Side-chain replacements in a nanobody against a HEPN domain protein

The target is a HEPN domain-containing protein from Alphaproteobacteria: MTRRGATKAVETGFGEGRLRIARSYLKAARLEVAMSGTGDIGNPAMSQIVNAAIAYADALTARFAGKINRADHAAVVKTMRDALGNRLPAAQASRLRSILDEKDETQYGIRAKSLPEAESLLDKLEKFAEWAEKELEV

The starting nanobody, numbered sequentially along its chain: QLQLVESGGGLVQAGGSMRLSCAASRNISNFLIGWHRQAPGKQRELVAKIEGDITDYADSVKGRFTISRDNTKNTVYLQMNSLKVEDTAVYYCAAVDLNTRDLYWGQGTQVTVSS

Co-folded model of the target and the binder:
């Protein structure tokens, strides 16, 4: 097996592209949560929330270290910590970890996620995204 | 851009009725409109939604609340009957532009149901 680094260097502008994608996933998640009713499950919204969080993380690591995570999603928080150092508050690392922990169950599990679970996860994404947008402020 | 302004909230006795209005700044015929509420210490929840003539309601309000719209007035209504103390919340109007998928929120109106 050939060795492969945990991160990949990225070209200028890659971070902006990931930021646009993150915002699009956040928009989709907001809409799904807002207009879901009784009997709808949370899995579609939660999947969009996970994708938004990953894209925001890529935008941040690209901006501050010129790299993105290439390992599995469990490594995203480590890549963020390595790239941002003291810029990454513990609360935001925790929110990101909580969001990413939902990925496998949301996409591959057999238990339907509830709408309240999706709403709770969206709240974490909103706080993470608000912080991320401030750090990326241009 | 769409602006939404809720009105009609206030204090009402349990068992009473109240009608909320959501006035939109422009035509809303191509929008999905929802009423949400948020009680103290709870998450916001969808109460009712309307898309064209199709309505849907949360189980907690079925049979008591009715959503309707008047496209000539760019207004959506929530008629609330048989009000209970647990209906106490800030009520929000939300709208989705069906072409752009943009989501808009009003600022909310307080409904307080006293026993």
């Amino acid at each position: 097996m050939t060795r492969r680094g945990a991160t990949k260097a990225v070209e200028t502008g890659f971070g902006e592209g990931r930021l646009r994608i993150a915002r699009s996933y956040l928009k989709a998640a907001r809409l799904e949560v807002a207009m879901s009713g009784t009997g709808d499950i949370g899995n579609p919204a939660m999947s969009q929330i996970v994708n938004a969080a990953i894209a925001y993380a890529d935008a941040l690591t690209a901006r501050f270290a010129g790299k993105i995570n290439r390992a599995d999603h469990a490594a995203v928080v480590k890549t963020m910590r390595d790239a941002l150092g003291n810029r990454l508050p513990a609360a935001q690392a925790s929110r990101l970890r909580s969001i990413l922990d939902e990925k496998d169950e949301t996409q591959y599990g057999i238990r339907a996620k509830s709408l309240p679970e999706a709403e709770s996860l969206l709240d974490k994404l909103e706080k993470f995204a608000e912080w991320a947008e401030k750090e990326l402020e241009v | 851009q769409l602006q939404l302004v809720e009105s009609g909230g206030g204090l009402v006795q349990a068992g009473g009725s109240m009608r909320l209005s959501c006035a939109a700044s422009r035509n809303i015929s191509n929008f999905l409109i929802g009423w949400h509420r948020q009680a103290p210490g709870k998450q916001r929840e969808l109460v009712a939604k309307i898309e064209g003539d199709i309505t849907d309601y949360a189980d907690s309000v079925k049979g008591r609340f009715t959503i309707s719209r008047d496209n000539t007035k760019n207004t959506v209504y929530l008629q609330m009957n048989s009000l209970k103390v647990e209906d106490t919340a800030v009520y929000y109007c939300a709208a989705v532009d069906l072409n752009t998928r943009d989501l808009y929120w009003g600022q909310g109106t307080q409904v307080t149901v006293s026993s």

All structures and binding outcomes here are computed predictions, not measurements.

1. Problem: What does the replacement D102I in the binder's CDR3 loop do? Solution: The variant ranks far worse. D102 forms a salt bridge with K27 on a target helix, and with isoleucine the model finds no reliable docking. Losing that charge pair is the likely cause. The starting design remains the parent sequence.

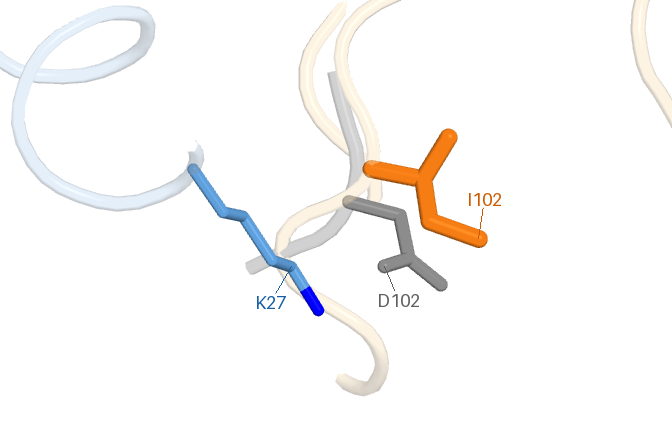
D102I beside target K27, with the old side chain gray, the new one orange and the target blue. In every panel, a dashed line is a polar contact in that particular model; the discussion ignores those that don't recur across predictions.

2. Problem: How does the binder fare with G34F/R101Y/L103Q, spanning CDR1 and CDR3? Solution: It is far less likely to bind, by the model. In the parent sequence, G34 grazes target M35, R101 lies against target L31, and L103 rests on target R30 and A34. The variant has no dependable placement, so none of the three can be singled out, and all are dropped.

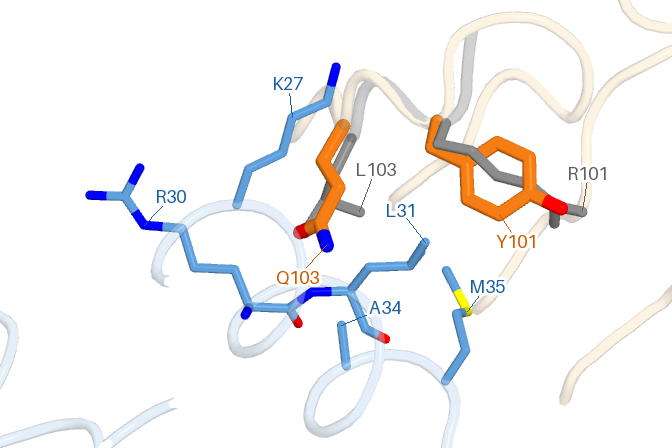
L103Q and R101Y, laid onto the parent's pose, with target K27, R30, L31, A34 and M35.

3. Problem: What follows from V96L/D102E/L103W, all in CDR3? Solution: This variant is far inferior by the score and is discarded. V96 normally meets target L31 and M35, D102 pairs with K27, and L103 covers R30 and A34. Each replacement keeps the charge or hydrophobic character but adds size. Crowding is plausible, though no trustworthy complex emerges to show it.

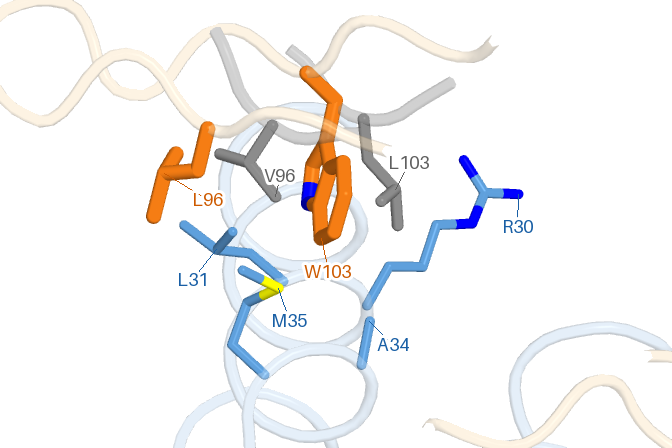
L103W and V96L with target R30, L31, A34 and M35.

4. Problem: What does R101L in CDR3 do alone? Solution: It is predicted to diminish binding, and the parent sequence stands. Arginine leans on target L31, seemingly a suitable partner for leucine, yet the variant cannot be docked with confidence. The contacts do not explain this result.

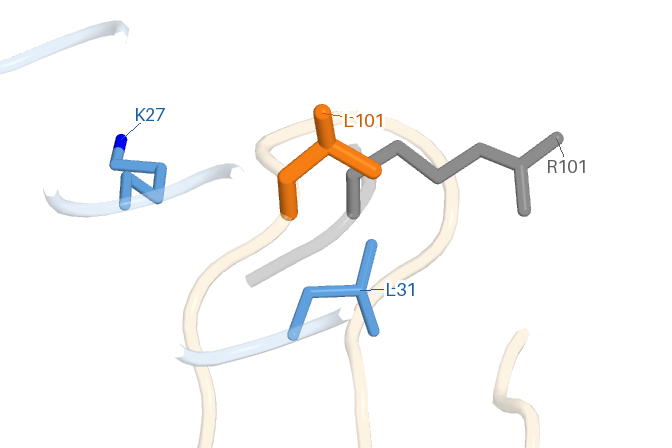
R101L with target K27 and L31.

5. Problem: Where does the CDR3 variant A95I/R101Y/D102Y rank? Solution: It ranks far worse and is set aside. A95 only brushes target M35 in the parent sequence, while R101 contacts L31 and D102 pairs with K27. No convincing arrangement survives the replacements. Tyrosine cannot preserve the salt bridge, although the added bulk may matter too.

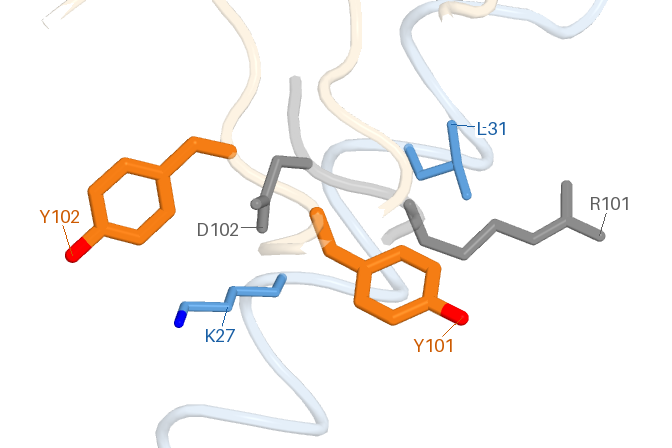
R101Y and D102Y with target K27 and L31.

6. Problem: How does R101W, a large aromatic in CDR3, compare with the parent sequence? Solution: By the model, it is less likely to bind, so arginine stays. A ring could in principle cover target L31, where arginine rests, but the binder's placement becomes uncertain. Extra hydrophobic surface here appears insufficient by itself.

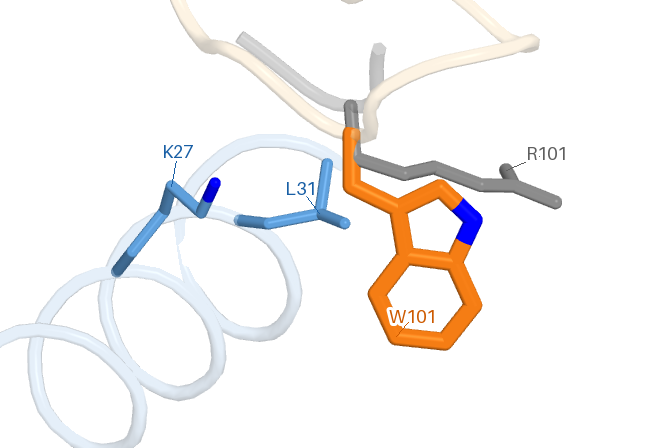
R101W with target K27 and L31.

7. Problem: What comes of G34E/A94G/L103G, in CDR1 and CDR3? Solution: Predicted binding diminishes sharply, and nothing is kept. Binder G34 and A94 both skim target M35 beforehand, and the variant yields no credible complex. Glycine removes the side chain covering target R30 and A34, while glutamate may force a charge against the nonpolar methionine. Either could be costly.

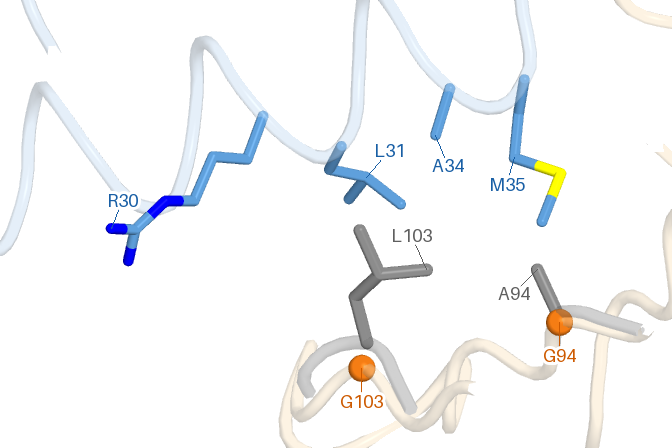
L103G and A94G, laid onto the parent's pose, with target R30, L31, A34 and M35.

8. Problem: What is the effect of Y57D in CDR2? Solution: The variant is inferior by the score and is not retained. Y57 makes only glancing contact with target T38, yet aspartate leaves the docking unresolved. So faint a contact offers little explanation.

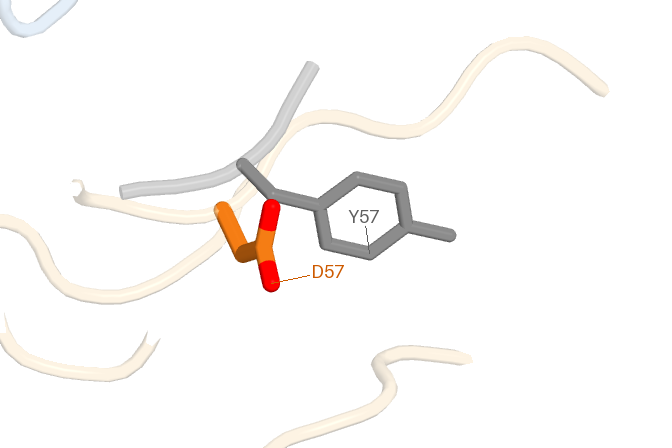
Y57D, with no target residue near enough to be drawn.

9. Problem: How does Y57L/A58K/V96W, across CDR2 and CDR3, fare? Solution: It ranks far worse, leaving the parent sequence unchanged. Y57 and A58 scarcely reach target T38, whereas V96 sits against target L31 and M35. Tryptophan may be too big for that space, but with three replacements and no reliable structure this is only an inference.

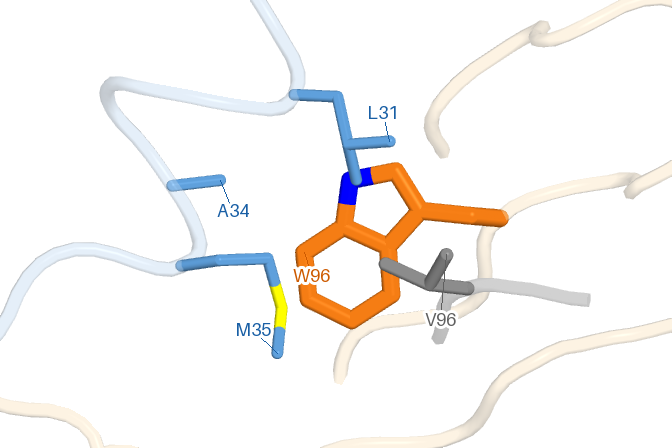
V96W with target L31, A34 and M35.

10. Problem: What happens with N30D/V96A/R101L, in CDR1 and CDR3? Solution: The variant is far superior by the score and becomes the parent sequence. Binder position 30 has no lasting target contact before or after. A96 keeps target L31 but gives up M35, and L101 spreads over target K27, A28 and L31, where arginine meets only L31. Since R101L alone ranks worse, its companions matter. Perhaps a smaller residue at 96 lets the loop settle against the helix, though no single replacement can take the credit.

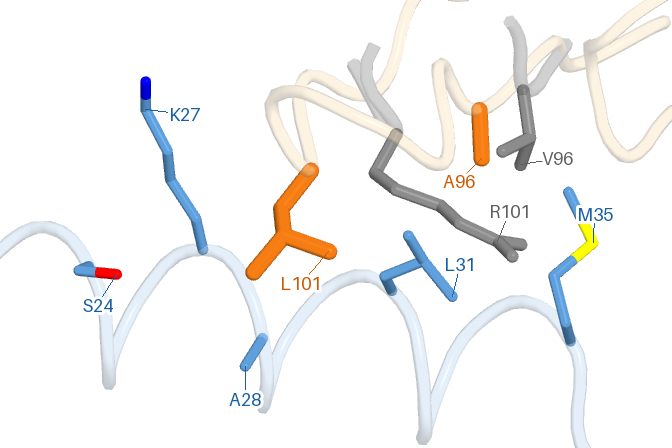
R101L and V96A with target S24, K27, A28, L31 and M35.

11. Problem: What does A96G, which removes this CDR3 side chain, do? Solution: It is predicted to boost binding and joins the parent sequence. Alanine presses on target L31, whereas glycine only grazes L31 and M35. Meanwhile binder L103 takes over contact with L31 from L101. The extra room or backbone freedom of glycine may let its neighbors fit the helix better.

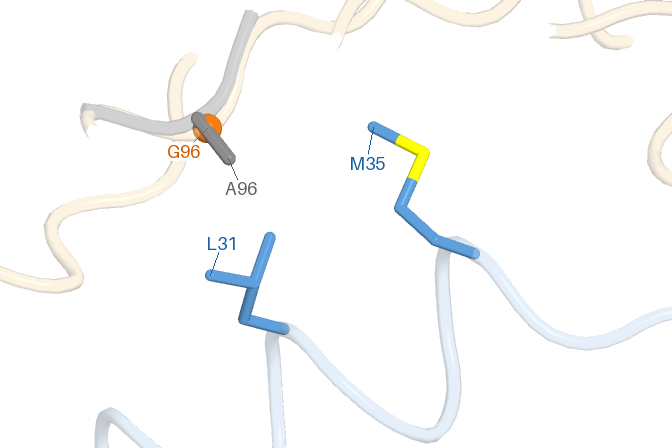
A96G with target L31 and M35.

12. Problem: Where does L32I/D102W/L103I, in CDR1 and CDR3, stand? Solution: It ranks worse and is dropped. I32 holds target M35 as leucine does. W102 lies against target K27 without a salt bridge, and I103 merely brushes L31 and A34, where leucine covers both plus R30. Binder D56 also comes near the like-charged target D40. Looser packing and poorer charge pairing probably share the blame.

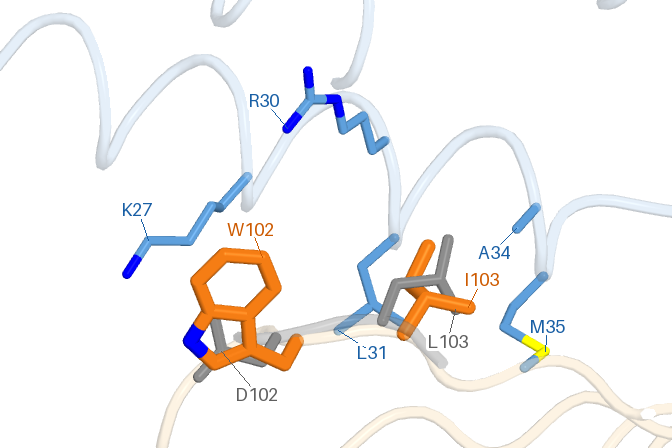
L103I and D102W with target K27, R30, L31, A34 and M35.

13. Problem: What results from I33F/D102Q/L103Q, in the same two loops? Solution: The model finds it less likely to bind, so the parent sequence stays. Position 33 loses its faint touch on target M35, and Q102 hardly reaches K27. Q103 hydrogen-bonds to the target's R30 backbone and keeps L31, but loses A34. Elsewhere, binder L101 regains L31, and binder K49 forms a salt bridge with target D40, which binder D56 also approaches. The new contacts apparently fail to offset the losses and that possible repulsion.

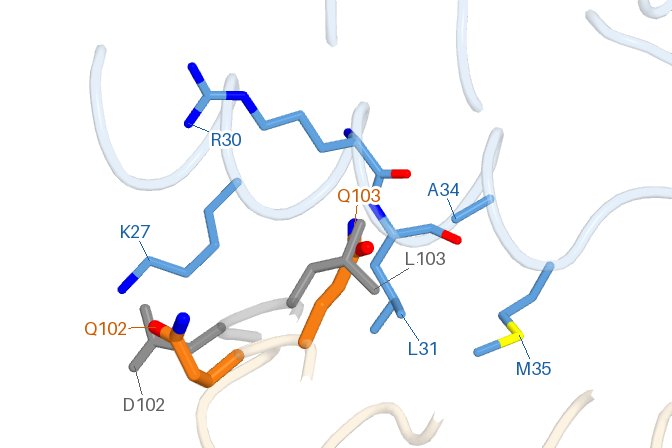
L103Q and D102Q with target K27, R30, L31, A34 and M35.

14. Problem: What does L103N in CDR3 do alone? Solution: It is predicted to diminish binding greatly, and leucine is retained. Leucine lies across target R30, L31 and A34, all of which asparagine only skims. A polar amide seems poorly suited to this largely nonpolar patch, despite its similar shape.

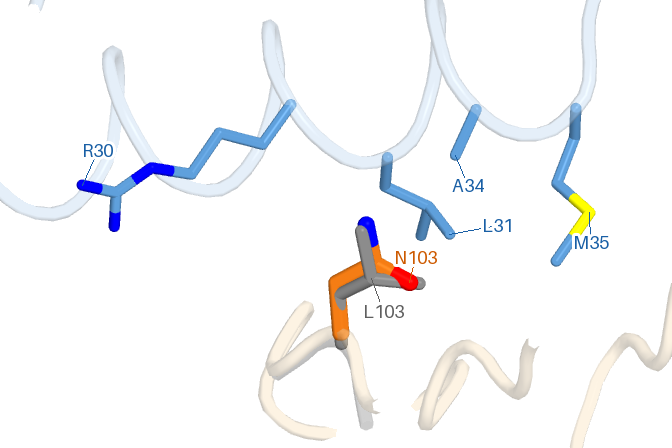
L103N with target R30, L31, A34 and M35.

15. Problem: How does A94Y, at the base of CDR3, compare? Solution: By the score it is far inferior, and it is not kept. Alanine just reaches target M35, while tyrosine rests on target A34. Binder framework residue L46 loses M35 and meets target G37 instead. The ring may be wedging the surfaces out of register, so that a new contact comes at the expense of the overall fit.

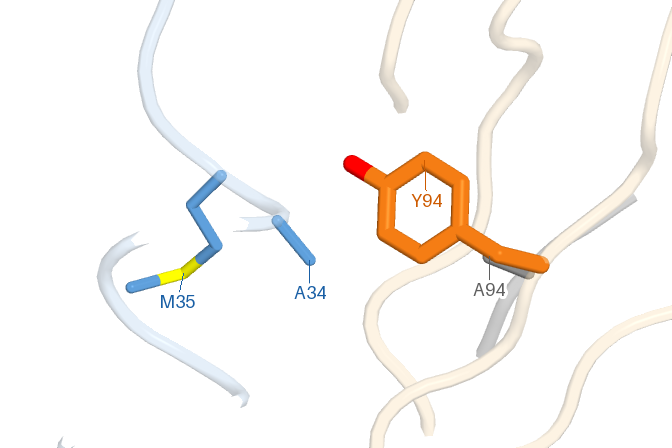
A94Y with target A34 and M35.

The best design overall carries N30D/V96G/R101L. It ranks far better than the start, and its interface is predicted with moderate confidence.

Its sequence is: QLQLVESGGGLVQAGGSMRLSCAASRNISDFLIGWHRQAPGKQRELVAKIEGDITDYADSVKGRFTISRDNTKNTVYLQMNSLKVEDTAVYYCAAGDLNTLDLYWGQGTQVTVSS

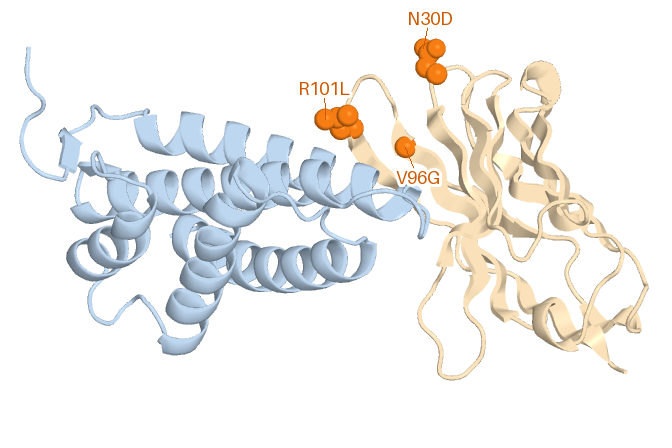
The whole final complex, with the target pale blue, the binder pale orange and the side chains that differ from the start as orange spheres.

What does this target want from a binder? The predictions favor a close, mostly hydrophobic fit along its helix from K27 to M35. In CDR3, leucine at 103 covers target R30, L31 and A34, and aspartate at 102 pairs with K27. Leucine at 101 covers K27 and A28, but is favored only in designs that also carry D30 and a small residue at 96, where glycine outranks alanine.

Around this core, binder L32 and L46 rest on target M35, L46 also meets S36, and W105 contacts A34. Binder H36 and K49 hydrogen-bond to the backbones of target A34 and M35, respectively. None of these supporting positions is tested alone.

The predictions disfavor removing the negative charge at 102, putting a polar residue at 103, placing aspartate at 57, and adding bulk at 94 and probably 96. At those last two positions, leaving room appears more useful than adding contact.